Researcher: A tryptophan sits in a loop of this binding site, among charged side chains and several leucines. The target is 1-(5-phosphoribosyl)-5-[(5-phosphoribosylamino)methylideneamino] imidazole-4-carboxamide isomerase from Listeria monocytogenes serotype 4b.

The target sequence is: MQIFPAIDLKNGQCVRLFQGDFSKKTVVNEDPIAQAKAFATDGATYLHIVDLDGALEGRPINLEIIQRMKKAAKIPVQVGGGIRSMAQVDYYLESGIDRVIIGSAALTDPDFLRAAVQKYGAKIVAGIDAKNGFVATRGWLDVSQVSYLDLAKRMEKVGVETIIYTDISRDGTLTGPNLEQMANLKEHVKVSLIASGGVSSRADLEALAQLGLYGAIAGKALYNHDISMSDIVEVEQIAY

The starting design, a three-helix minibinder of 65 residues, is: SRLLTNEEVIKMGREAVERGEAEAFHQLLLDLIEEHKASMTPEELAEYEQRVDNFAEFARLYRSH

The two are predicted to dock like this:
Amino acid sequence: MQIFPAIDLKNGQCVRLFQGDFSKKTVVNEDPIAQAKAFATDGATYLHIVDLDGALEGRPINLEIIQRMKKAAKIPVQVGGGIRSMAQVDYYLESGIDRVIIGSAALTDPDFLRAAVQKYGAKIVAGIDAKNGFVATRGWLDVSQVSYLDLAKRMEKVGVETIIYTDISRDGTLTGPNLEQMANLKEHVKVSLIASGGVSSRADLEALAQLGLYGAIAGKALYNHDISMSDIVEVEQIAY
Amino acid sequence: SRLLTNEEVIKMGREAVERGEAEAFHQLLLDLIEEHKASMTPEELAEYEQRVDNFAEFARLYRSH
Repeated sequence: MQIFPAIDLKNGQCVRLFQGDFSKKTVVNEDPIAQAKAFATDGATYLHIVDLDGALEGRPINLEIIQRMKKAAKIPVQVGGGIRSMAQVDYYLESGIDRVIIGSAALTDPDFLRAAVQKYGAKIVAGIDAKNGFVATRGWLDVSQVSYLDLAKRMEKVGVETIIYTDISRDGTLTGPNLEQMANLKEHVKVSLIASGGVSSRADLEALAQLGLYGAIAGKALYNHDISMSDIVEVEQIAY
Repeated sequence: SRLLTNEEVIKMGREAVERGEAEAFHQLLLDLIEEHKASMTPEELAEYEQRVDNFAEFARLYRSH
């Protein structure tokens, strides 16, 4: 199973939340290029990068920094945050980024998703965020009547090869990923599945690997030292 | 109450997420749109709805560590 260390970019810097209290949040004064290189040195083989500035502004903000991160790490990177048009997809992929992640726009603009997949194939990753099994729109604040399975099947039919799934009901709960929903997705679609959100321990990564998933994203638990890069390397080597 | 500018949504939205008040700010944006939608063109409404969508995506991604 491929495990993706996550790097979130805000104000051009790597952002980590060490205590969960926003009044005590410390912006790590760490060069995101140095962080990408450190993960690669410690055995990472693929990075998950989120442009938080880009999401908020609705356009790419940190592409130059992301290119430097990829150059320093010398491993593949995938990028999400605010990708809503073919021009933005072209901008990322023509600049040497390995995959782009289309989030909520995958539901709200199916013609855009189809055009992106037709042009770039496997370089397009689709994100599904769901609450109680229904696809969330506008983050977690609005919930559609579309089930996560129905959207995943629609994405597969369009030609999407990789889906990142997040059960947003588990964000910040420390209850681990939604193994039941991930197993159900695995049974109903043939696309590569990446679990996101709720990963809190090495045991969570091992449980996801036992399901036969393509991948998992490791964020907060890695920065809190609940999971080490050694744990990631070892779990990636487990054959199921 | 008046509609917020794009700069105000970005600044206040960032502060609201950092304080754990993203839901309250999202509801404020929706309430402002509802209050003013009768006086907006379809293009203006679409622009404000895009600002709400950008904020919601930011708030979601900020929490997804």

How do they meet?

Modeller: All the structures and binding effects here are computed predictions, not laboratory measurements. Binder helix 1 lies against target K10, L56 and E57, and helix 2 meets that tryptophan, target W140. Helix 3 runs through the site, touching target V50, L52 and L56 and forming salt bridges with target R84, D129, R138 and D171.

Researcher: What does the binder mutant V17Y/H65Y do?

Modeller: It is expected to be a weaker binder than the start. Binder Y17 reaches target F22. At the binder's tail, Y65 trades histidine's hydrogen bond to target D8 for one to H48, and nestles against target A6, V50 and I217. These added contacts do not explain the loss.

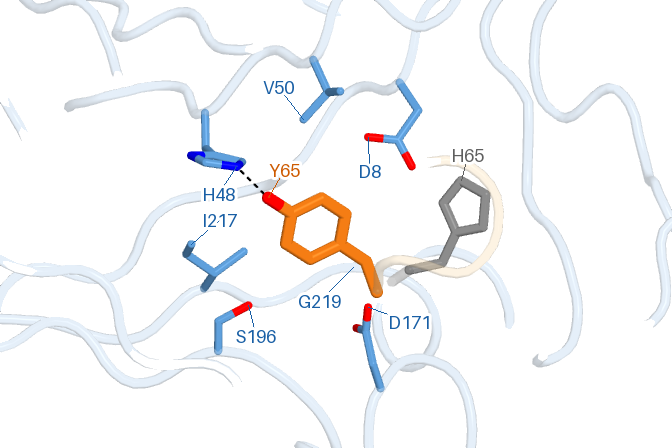
H65Y near target D8, H48 and I217, with the old side chain gray, the new one orange and target residues blue. Throughout, dashed lines are the polar contacts of just the one model drawn; some don't hold up in repeat predictions, and the text doesn't count them.

Researcher: And Y62F/S64Y, at the end of helix 3?

Modeller: That is a large predicted loss, with no reliable placement on the target. Binder Y62 originally touches target K10, while binder S64 grazes target D171. A bulky ring at 64 may not fit, though the missing hydroxyl at 62 could also matter.

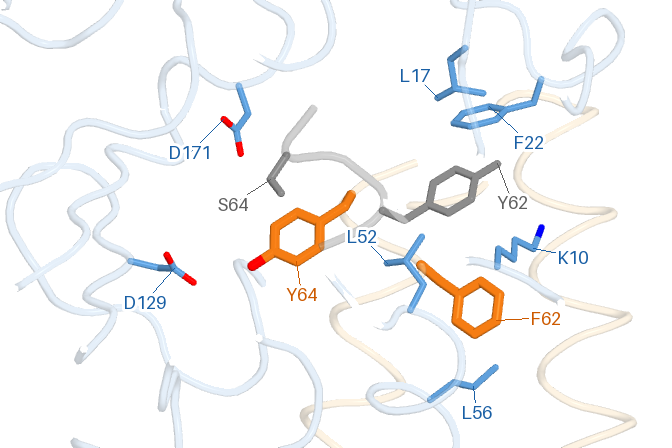
Y62F/S64Y laid onto the earlier pose, near target K10, L52 and D171.

Researcher: What about E18D/Y62L?

Modeller: The pair is predicted to be beneficial and becomes the running best. Binder D18 keeps the salt bridge to target K10 and adds one to K25. Binder L62 leaves target K10 for L17, F22 and L52, a hydrophobic patch that plausibly suits leucine. Either change could be responsible.

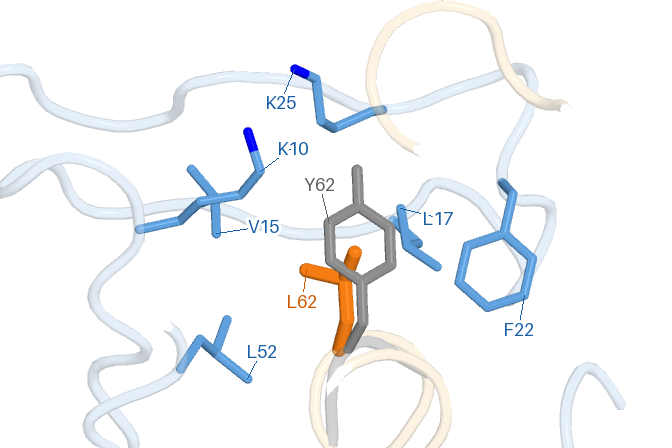
Y62L among target K10, L17, F22 and L52.

Researcher: How does V17M/F55Y fare on that background?

Modeller: It is predicted to be deleterious. Binder M17 makes fuller contact with target F22 than valine does, and binder Y55 rests on target L56 just as phenylalanine does. Binder R14 loses its hydrogen bond to target N11, which may contribute.

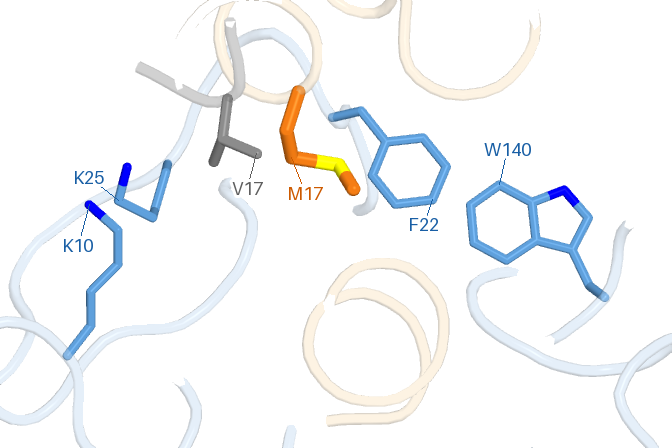
V17M beside target F22 and K25.

Researcher: What happens with E23D/L30D/A56L/E57Q?

Modeller: This mutant is expected to be a much weaker binder, and its position is uncertain. In the running best, binder L30 touches target L141, and binder E57 pairs with target R84 and hydrogen bonds to the G82 backbone. Binder E23 and A56 make little contact. Charging a hydrophobic contact while neutralizing a salt bridge could be costly, but no change is isolated.

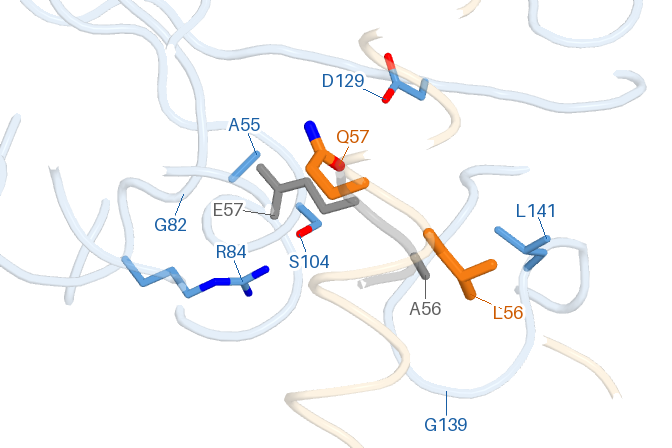
E57Q and A56L with target G82, R84 and G139.

Researcher: And G13A/F58M?

Modeller: It is predicted to be neutral, so the running best stays. Binder A13 gains contact with target L56. Binder M58 keeps phenylalanine's partners, target K10, L52 and L56, and adds A55, suggesting that a flexible hydrophobic chain can stand in for the ring.

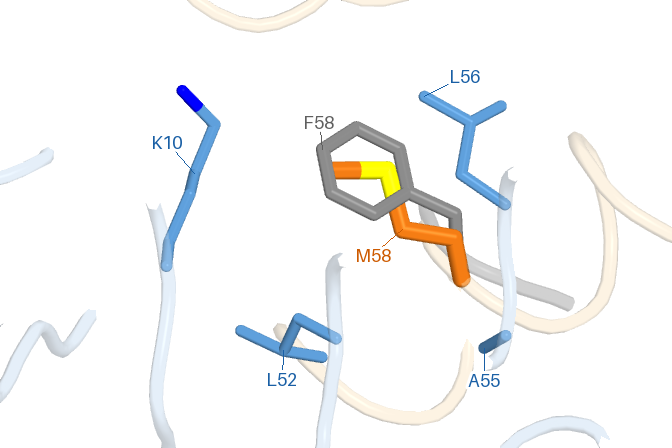
F58M against target K10, L52, A55 and L56.

Researcher: What comes of A22L/L30Q/N54T/A59L?

Modeller: A large predicted loss, without a dependable bound arrangement. Beforehand, binder A22 and A59 only brush target F22, binder L30 meets target L141, and binder N54 lies against target L56 while hydrogen bonding to R84. Threonine may not reproduce that bond, though the other changes could share the blame.

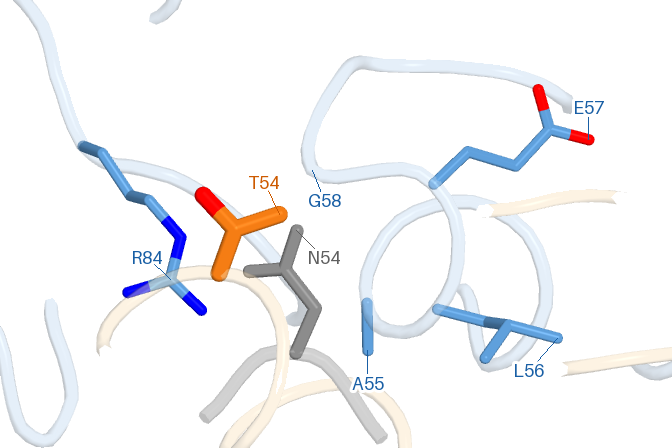
N54T laid onto the earlier pose, near target L56 and R84.

Researcher: How about N54S/E57W?

Modeller: That is predicted to be strongly deleterious, and the complex cannot be placed with confidence. Binder N54 and E57 both engage target R84 in the running best. Serine is shorter and tryptophan is bulky and uncharged, so the pair probably deprives that arginine of its polar partners.

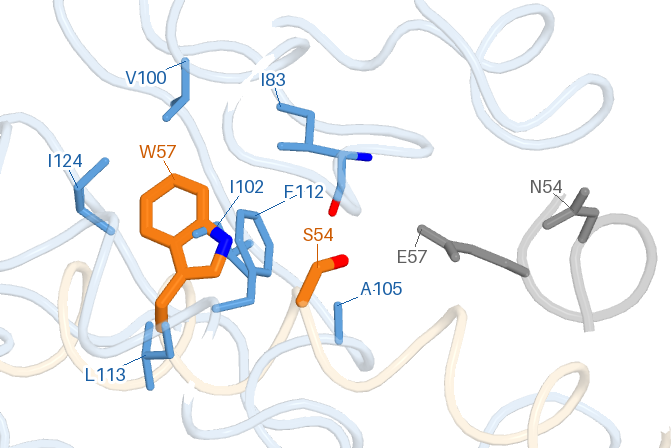
E57W and N54S laid onto the earlier pose, with target I83, I102 and A105.

Researcher: What does R14K/G20S/N54I/L62N give?

Modeller: A far weaker binder is expected, again with no trustworthy pose. The changes put at risk binder R14's links to target N11 and D53, binder N54's bond to target R84, and binder L62's hydrophobic patch. Binder G20 only skims target F22 and S23. Isoleucine's side chain cannot hydrogen bond and asparagine is a poor match for a greasy surface, so several causes are plausible.

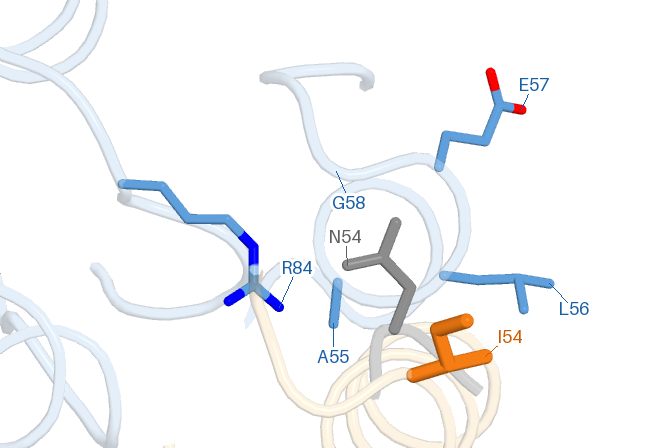
N54I laid onto the earlier pose, beside target A55, L56 and R84.

Researcher: And F58M/A59I?

Modeller: This is a predicted gain, and both changes enter the running best. Binder M58 retains target K10, L52 and L56. Where alanine hardly reaches target F22, binder I59 contacts both F22 and W140. Since F58M is neutral alongside G13A, better filling beside those aromatic rings is the likelier cause, although A59I never appears alone.

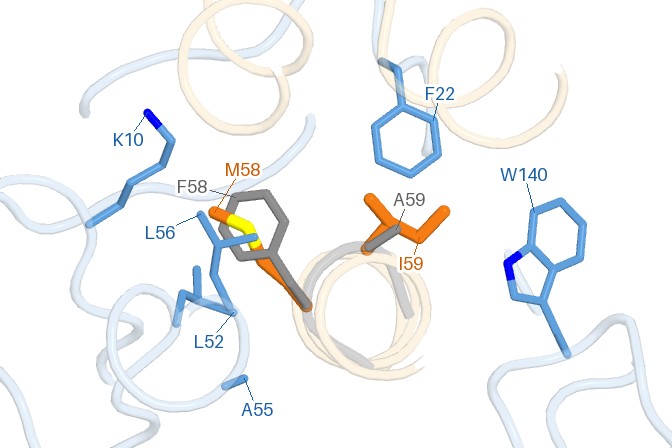
F58M/A59I with target F22, L52, L56 and W140.

Researcher: What is the effect of D18E/H26Y?

Modeller: It is expected to be a weaker binder. Binder residue 18 still pairs with target K10, and binder residue 26 still touches target L141. The cost may lie elsewhere, as binder V17, E23 and E49 lose their respective contacts with target K10, W140 and R138.

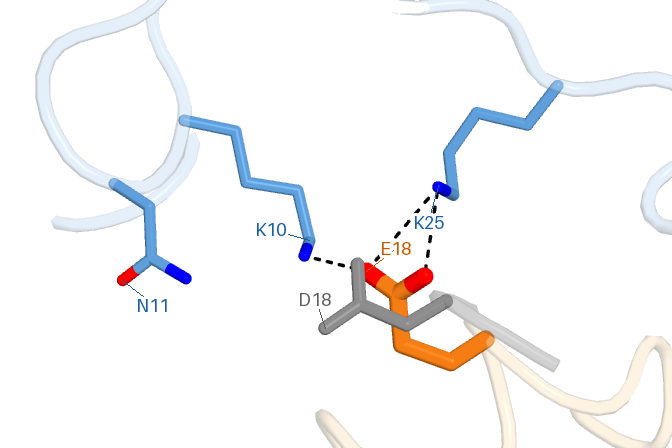
D18E near target K10, N11 and K25.

Researcher: What about R14M/R60H?

Modeller: Replacing these arginines is predicted to be deleterious. Binder M14 keeps target L56 but gives up salt bridges to target D53 and E57 and the bond to N11. Binder H60 hydrogen bonds to target D129 and W140, whereas arginine forms a salt bridge with D129. Lost charge pairing is a reasonable explanation, though its cost at each position is unresolved.

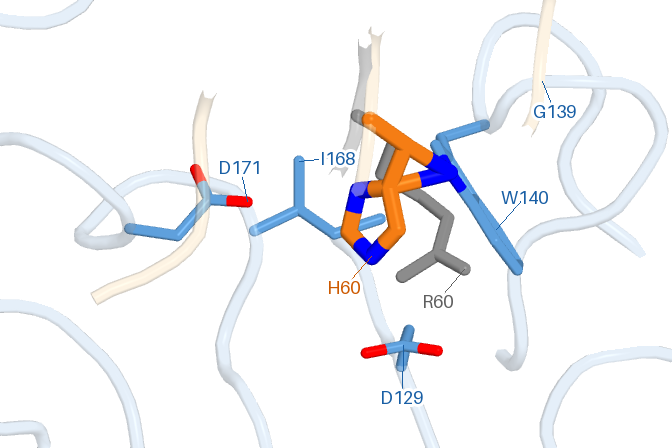
R60H beside target D129, G139 and W140.

Researcher: How does N6L/R63N compare?

Modeller: Binding is expected to stay about the same, and the mutant is not kept. Neither binder residue at 6 holds a steady contact. Binder R63 touches target L17, F22 and W140 and pairs with D171, while N63 has only a backbone hydrogen bond with target K220. New backbone bonds from binder S64 and H65 to target R16 and G219 may compensate.

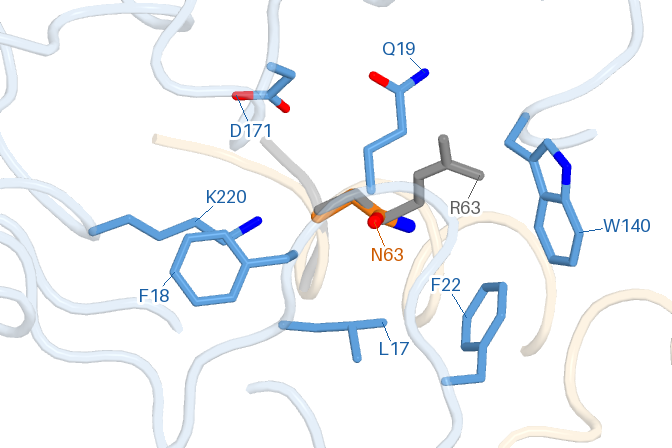
R63N among target L17, W140, D171 and K220.

Researcher: And E57N/H65Y?

Modeller: There is no clear predicted gain or loss, so the running best stands. Binder N57 loses the salt bridge to target R84 and hydrogen bonds to G82 and S104. Binder Y65 keeps histidine's contacts and adds target V50 and a hydrogen bond to H48. The effects may cancel, or both may be small.

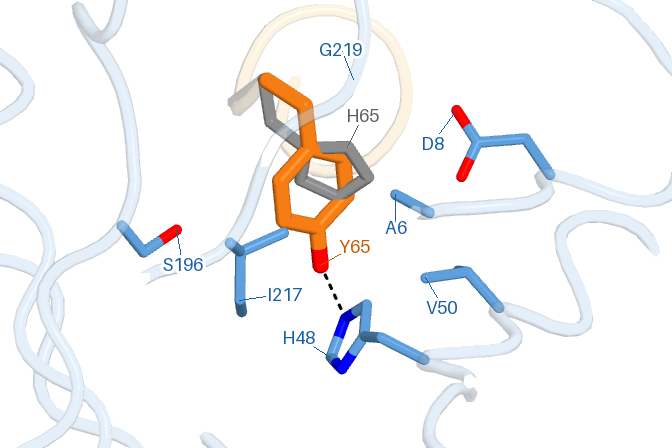
H65Y with target A6, H48, V50 and I217.

Researcher: What follows from D18L/E49Q?

Modeller: A predicted loss. Binder L18 cannot keep the salt bridge to target K10, and binder Q49 touches target R138 without pairing charges. Binder E57 also loses its bridge to target R84. These basic target residues appear to favor acidic partners.

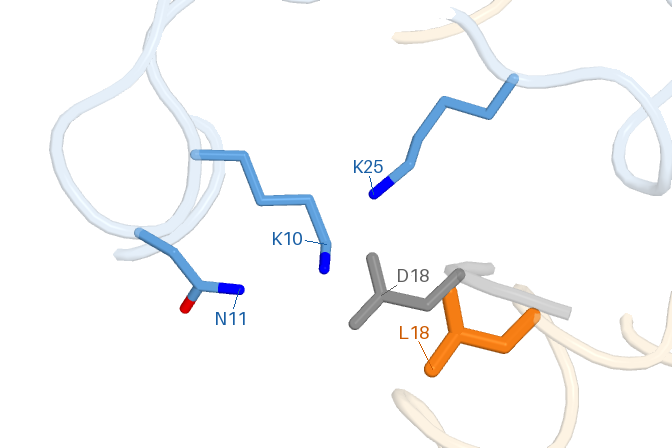
D18L near target K10 and K25.

Researcher: How does D18E/E23M do?

Modeller: It is predicted to be deleterious. Binder E18 bridges to target K25 as well as K10, yet binder M23 keeps only target F22 and lets go of W140. Binder M58 also slips off target K10. Both mutants that restore glutamate at 18 fare worse, hinting that aspartate fits better, though the salt bridges do not show why.

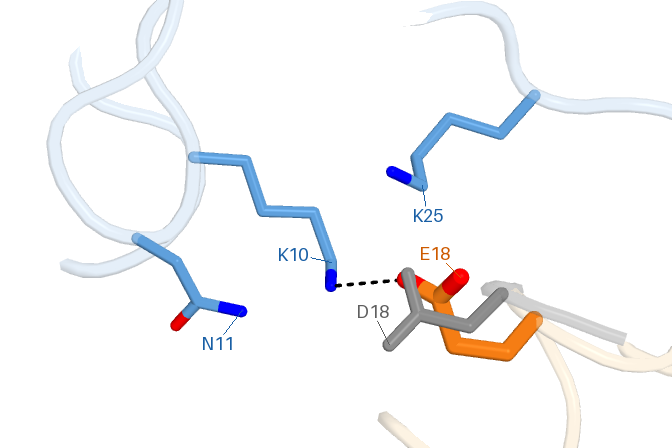
D18E beside target K10, N11 and K25.

Researcher: What about N6Y/R14W/T41S/L62Y?

Modeller: This mutant is expected to be a stronger binder and becomes the running best. Binder Y6 newly reaches target E57 and hydrogen bonds to its backbone. Binder W14 exchanges arginine's polar links for contact across target K10, L52 and L56, so a charge at 14 seems dispensable. Binder Y62 keeps target L17 and L52, trading F22 for V15 and R16, while binder residue 41 stays off the interface. Broader aromatic coverage may explain the gain, but no single change can be credited.

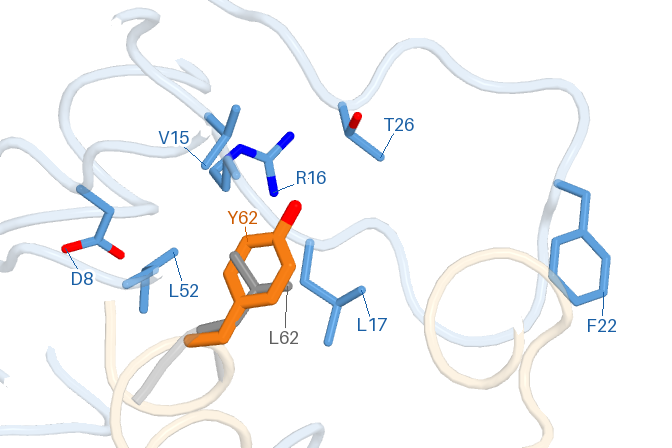
L62Y among target V15, R16, L17 and L52.

Researcher: And V52I/N54V?

Modeller: The result is a large predicted loss. Binder residue 52 has no lasting target contact either way. Binder V54 touches target A55 and R84 but lacks asparagine's hydrogen bond, and binder Y6 and I10 come away from target E57. That suggests N54 helps seat the binder beyond its own contacts.

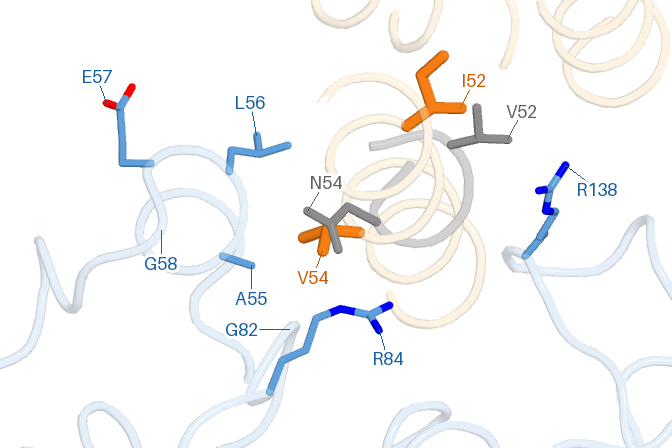
N54V and V52I near target A55, E57 and R84.

Researcher: Which design is best overall?

Modeller: The one carrying N6Y/R14W/E18D/T41S/F58M/A59I, with position 62 back at its original tyrosine. It is expected to be a much stronger binder than the start, and its interface is predicted with confidence.

Its sequence is: SRLLTYEEVIKMGWEAVDRGEAEAFHQLLLDLIEEHKASMSPEELAEYEQRVDNFAEMIRLYRSH

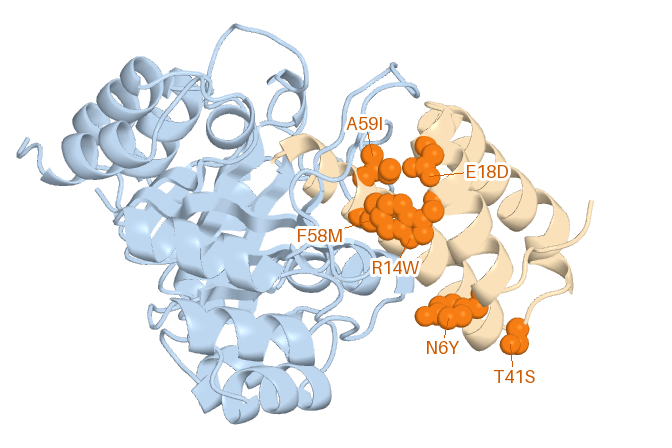
The whole final complex, with the target pale blue, the binder pale orange and side chains that differ from the start as orange spheres.

Researcher: So what does this target want from a binder?

Modeller: The predictions favor hydrophobic coverage flanked by matched polar groups. Binder I10, W14, F55 and M58 cover the target's L52 to L56 stretch, with binder Y6 alongside. Binder I59 meets target W140, binder L61 meets target V50, and leucine or tyrosine at 62 suits target L17 and L52. Histidine at 65 fits beside target D8 and H48, where tyrosine brings no evident advantage.

Around these, the predictions favor aspartate at binder 18 for target K10, glutamate at 49 for target R138, and arginine at 60 for target D129. Binder N54 and E57 serve target R84, although asparagine at 57 is tolerated alongside H65Y.

They argue most consistently against replacing binder N54, since every mutant that does so is a large predicted loss, albeit always with other changes. More tentatively, they disfavor polar replacements for binder L30, a small polar residue at 62, and bulky rings at 57 or 64.